# Nanobody variants against the HTH-type transcriptional regulator SinR

Target, bacterial SinR: MVRKSSDSLRTVLAENIKTFRREKGFSQEELAERCGLHRTYIGSVERHERNVTLSTLEVLASTLGVTVPELLTERESPSNNEQMGKLE

Starting nanobody, numbered sequentially along its chain: EVQLVESGGGLVQAGGSLRLFCAASGFTHDLWLIAWLRQAPGKRREWVAYINFLDMTNYADSVRDRFTISRDNAKNTVSLQMNSLKPEDTAIYFCAAKDLLKPPPGNIIDNMDHWGQGTQVTVSS

Nothing here is measured in a laboratory: the structures and the outcomes are both computed predictions.

## Step 1: L101D and I108Y

In the binder's CDR3, Leu101 rests against target Glu58 and hydrogen-bonds through its backbone to Ser62. Binder Ile108 lies against target Arg34 and Cys35, with a backbone-to-backbone hydrogen bond to Glu33. If both changes were made, predicted binding would be severely compromised. The variant has no reliable pose. Aspartate may repel Glu58 and tyrosine may be too bulky, but their effects cannot be separated. The starting design remains the parent, the best design so far, on which the next change is made.

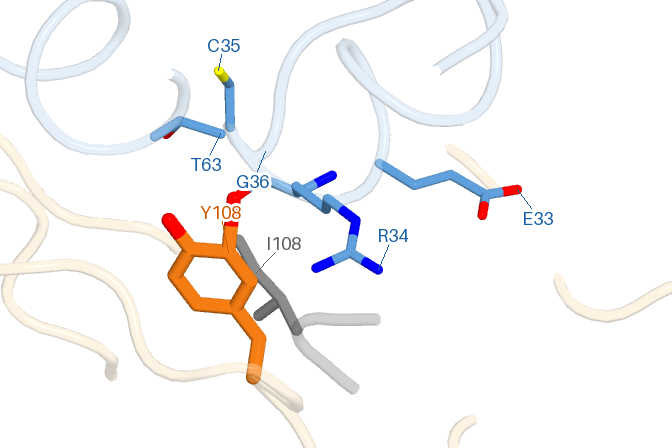
I108Y beside target Glu33, Arg34 and Cys35, with the old side chain gray, the new one orange and target residues blue. Dashes in these pictures mark polar contacts in a single prediction; the description keeps to bonds found in a majority of the models.

## Step 2: F53D

Phe53, in CDR2, sets its ring against Ser55 and Val59 on a target helix. The binder with F53D is predicted to be a far weaker hit than the parent. It cannot be placed with confidence, plausibly because a short, charged side chain is a poor partner for a nonpolar valine.

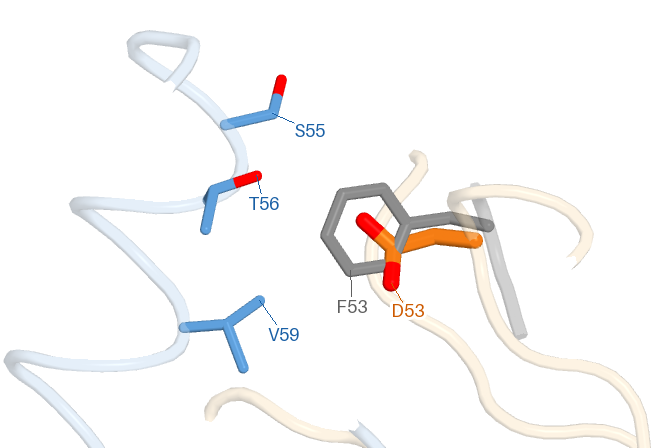
F53D, laid onto the parent's pose, with target Ser55, Thr56 and Val59.

## Step 3: N52Y

Asn52, also in CDR2, hydrogen-bonds to the backbone of Gly36 in a target loop. With N52Y in place, the modelled binder underperforms the parent by a wide margin. No dependable complex emerges. Tyrosine probably cannot reproduce a bond made by a compact amide so near the target's main chain.

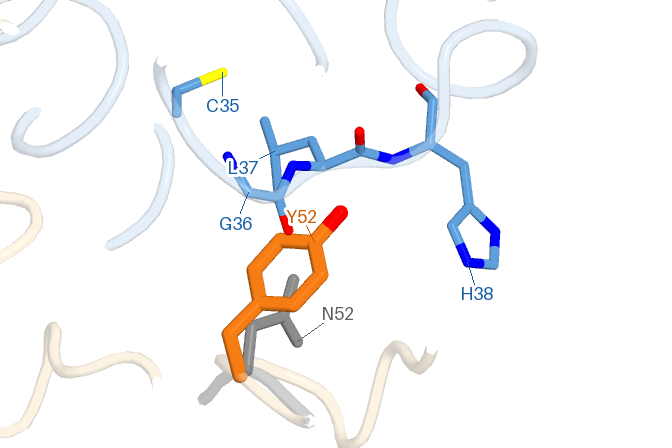
N52Y, laid onto the parent's pose, with target Cys35 through His38.

## Step 4: L33Q

Binder Leu33, in CDR1, sits against target Gly36. Should the binder carry L33Q, its affinity is expected to fall. Glutamine only grazes the glycine, and although binder Asn52 now presses against it, Ile108 loses its packing with target Arg34 and Cys35. A nonpolar side chain seems better at seating this stretch of the target.

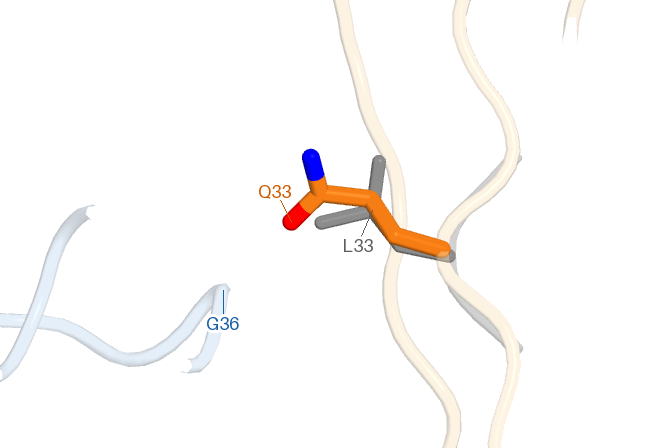
L33Q beside target Gly36.

## Step 5: F53Q

Glutamine replaces the binder ring that covers target Ser55 and Val59. The predicted effect on affinity is detrimental. Gln53 makes only glancing contact with those residues and Thr56. Binder Leu54 gains packing with target Tyr41, but Leu33 loses it with target Gly36, and Ile108 with target Arg34. Both polar replacements fare worse than phenylalanine, suggesting that this patch needs a broad hydrophobic face.

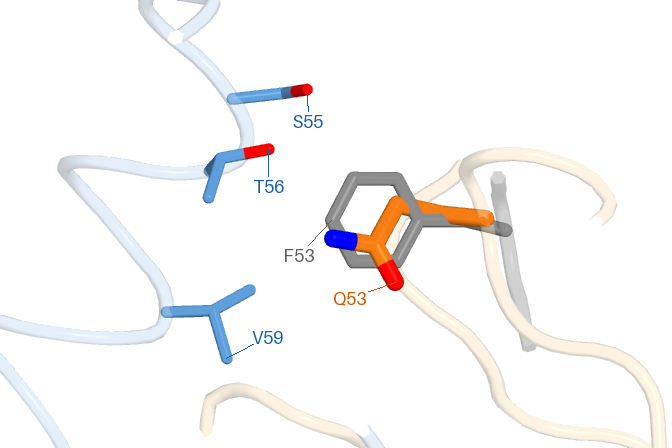
F53Q with target Ser55, Thr56 and Val59.

## Step 6: M56E and N107R

Binder Met56 lies against target Leu37, His38 and Tyr41, while binder Asn107 just brushes target Glu33. For this pair, predicted binding is up, and the variant becomes the parent.

Glu56 stays against His38 and hydrogen-bonds to its backbone, while Arg107 settles against Glu33. Elsewhere, binder Asn58 gains a hydrogen bond to His38, and binder Phe53 and Leu54 reach Leu37 and Tyr41, respectively. A carboxylate suits an exposed backbone amide, and arginine suits an acidic neighbour, so either change or both could be responsible.

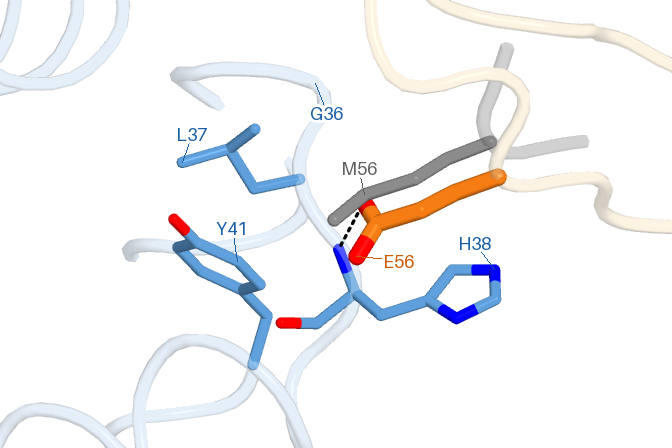
M56E with target Leu37, His38 and Tyr41.

## Step 7: N58P and I108Q

Binder Asn58 now hydrogen-bonds to target His38, and Ile108 still meets target Glu33, Arg34 and Cys35. Making both changes would probably impair binding greatly. No trustworthy pose is found. Proline removes the side-chain amide and constrains the backbone, while glutamine puts a polar group at a packing site. Either could account for the loss.

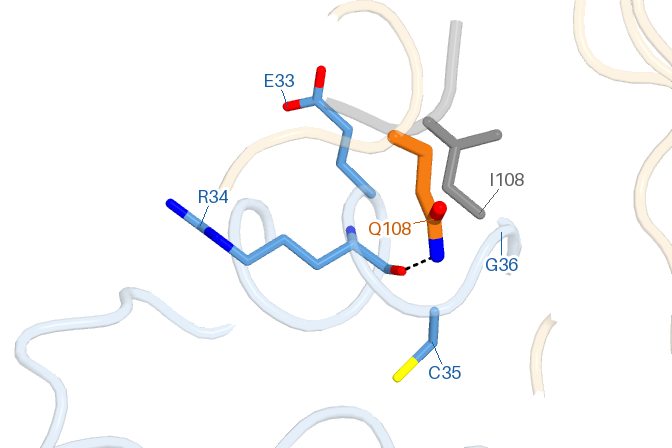
I108Q with target Glu33 through Gly36.

## Step 8: L101M

In the current parent, Leu101 touches target Glu58 and Val59, and its backbone bonds to target Ser62. The L101M binder is computed to be a weaker hit. Methionine keeps the Glu58 and Ser62 contacts but no longer packs against Val59, so branched leucine may fit this helix surface better than a flexible, linear chain.

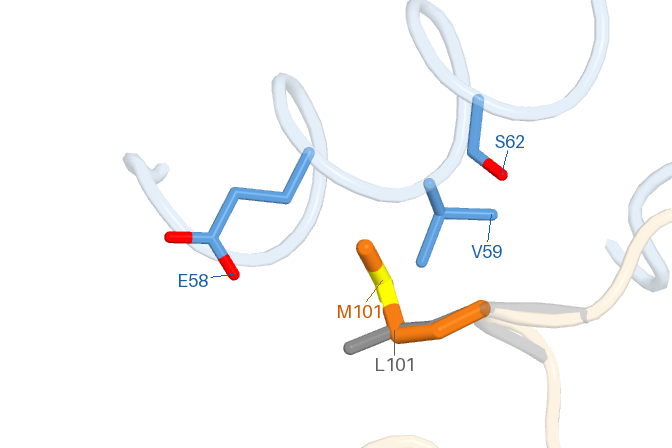
L101M with target Glu58, Val59 and Ser62.

## Step 9: I108V

This change trims a carbon from binder Ile108, which rests on target Arg34 and Cys35 and pairs its backbone with that of Glu33. With valine in place, the binder is predicted to outperform the parent, and the change is carried forward. The contacts are the same and do not explain the gain, though the smaller side chain may fit more easily.

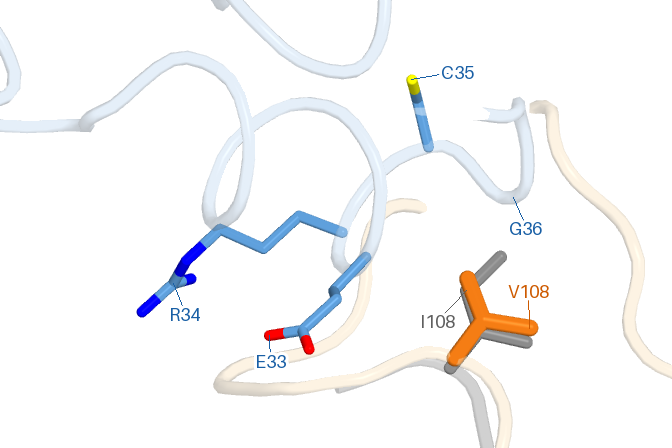
I108V with target Glu33 through Gly36.

## Step 10: L31A

Leu31, in CDR1, leans on target Ser55 and Val59. Should the binder carry L31A, its modelled affinity rises, making this variant the new parent. Alanine scarcely reaches Val59, but binder Asp30 gains a hydrogen bond to Ser55, and Val108 extends its packing to target Gly36. The bond from binder Leu101 to target Ser62 is lost. Removing leucine may let the binder resettle, exchanging dispensable packing for a polar contact.

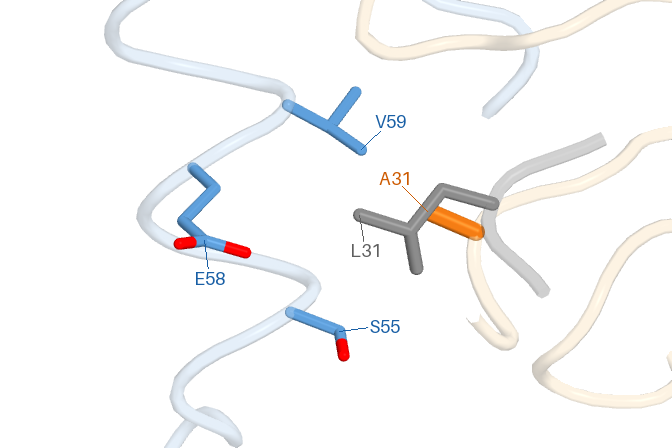
L31A with target Ser55, Glu58 and Val59.

## Step 11: D99N

Asp99, in CDR3, has no persistent contact with the target. Essentially no effect on affinity is expected from D99N, and the parent is kept. Asparagine likewise stays off the target, so this charge appears unimportant to the interface.

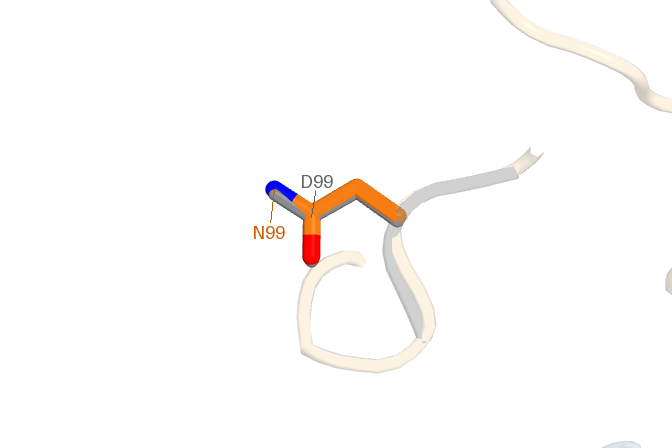
D99N, with no target residue close enough to draw.

## Step 12: I34M

Binder Ile34, in CDR1, does not steadily engage the target. For I34M, predicted binding is about flat, and the change is not retained. Methionine finds no stable partner on the target either, which probably explains the tolerance.

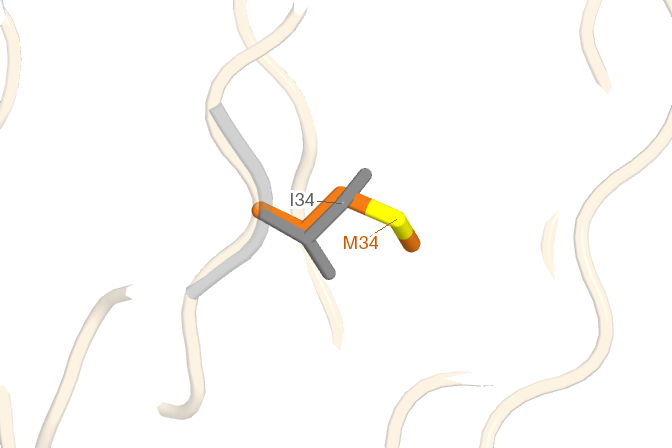
I34M, with no target residue within drawing range.

## Step 13: R107D

Binder Arg107 lies against target Glu33. If it became aspartate, binding would probably be compromised. Asp107 still touches Glu33 but brings a negative charge close to another, making repulsion the likely cause.

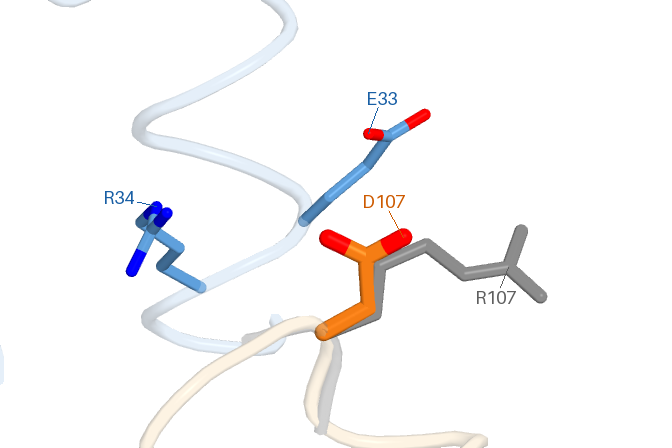
R107D with target Glu33 and Arg34.

## Step 14: E56I and T57Q

Binder Glu56 rests on target His38 and bonds to its backbone, while Thr57 bonds to the same histidine through its own backbone. The doubly changed binder is predicted to be a much weaker hit than the parent. Its placement is too uncertain to assign contacts. Isoleucine cannot hydrogen-bond through its side chain, and glutamine might alter the local backbone shape, but neither change is tested alone.

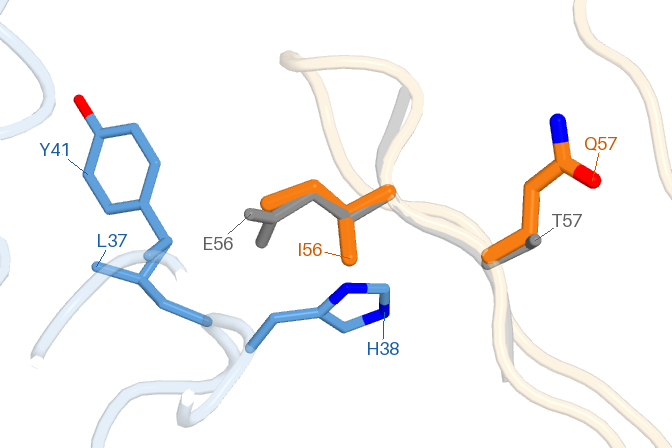
E56I and T57Q, laid onto the parent's pose, with target Leu37, His38 and Tyr41.

## Step 15: A31R

Binder Ala31 only skims target Val59. With A31R in place, the binder roughly matches the parent in predicted binding, so alanine stays. Arginine lies along target Ser55 and Val59 and forms a salt bridge with Glu58, but binder Asp30 loses its bond to Ser55. The gains and the loss may cancel.

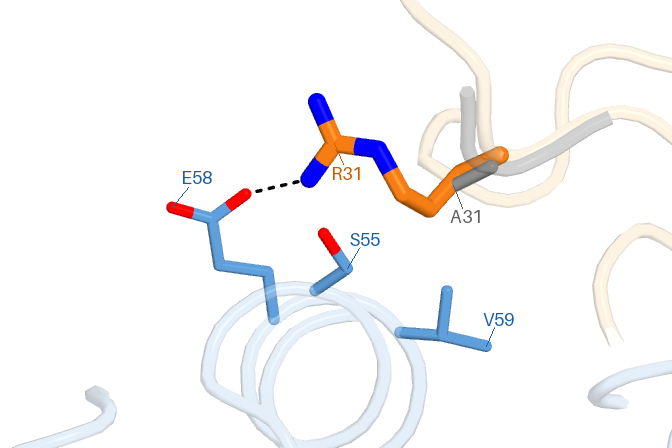
A31R with target Ser55, Glu58 and Val59.

## Step 16: L54A

Leu54, in CDR2, sits against target Tyr41. Should the binder carry L54A, its affinity is predicted to drop. Alanine makes no lasting target contact, and binder Val108 loses its packing with target Gly36. Leucine's length is probably needed to reach the tyrosine.

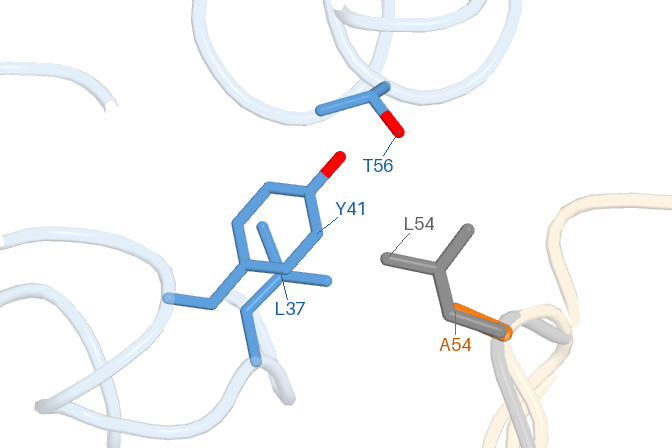
L54A with target Leu37, Tyr41 and Thr56.

## The design with L31A, M56E, N107R and I108V

The highest-ranked variant is the parent established in step 10. It is predicted to bind far better than the starting design, and its interface is modelled with confidence.

Final sequence: EVQLVESGGGLVQAGGSLRLFCAASGFTHDAWLIAWLRQAPGKRREWVAYINFLDETNYADSVRDRFTISRDNAKNTVSLQMNSLKPEDTAIYFCAAKDLLKPPPGRVIDNMDHWGQGTQVTVSS

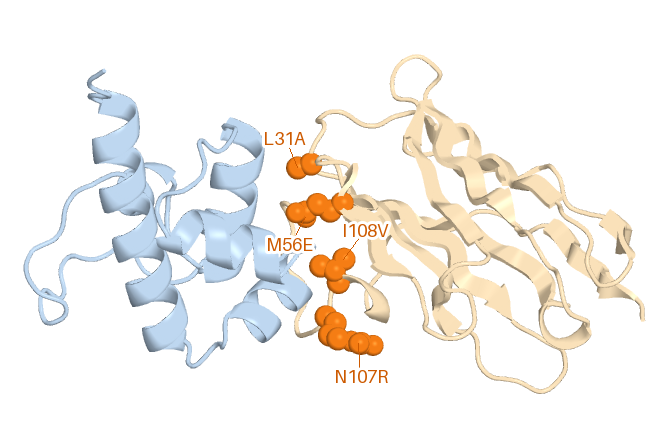
The whole final complex, with the target pale blue, the binder pale orange and side chains that differ from the start as orange spheres.

## What SinR wants from a binder

On the target helix bearing Ser55, Glu58 and Val59, the predictions favor hydrophobic cover from binder Phe53, Leu100 and Leu101. At the edge of this patch, binder position 31 does better with alanine than with leucine, and also accepts arginine.

Along the target loop from Gly36 to His38, they favor hydrogen bonds from binder Asn52, Glu56, Asn58 and the Thr57 backbone. Nonpolar side chains flank these bonds, with Leu33 on target Gly36 and Leu54 on target Tyr41. Near target Glu33 to Cys35, they favor arginine over aspartate at binder position 107 and a compact valine at 108.

The changes to avoid are polar residues at binder positions 33 and 53, a bulky ring at 52, truncation at 54, methionine at 101 and negative charge at 107. Evidence for positions 56 to 58, and against aspartate at 101 or tyrosine and glutamine at 108, comes only from paired changes and is less certain.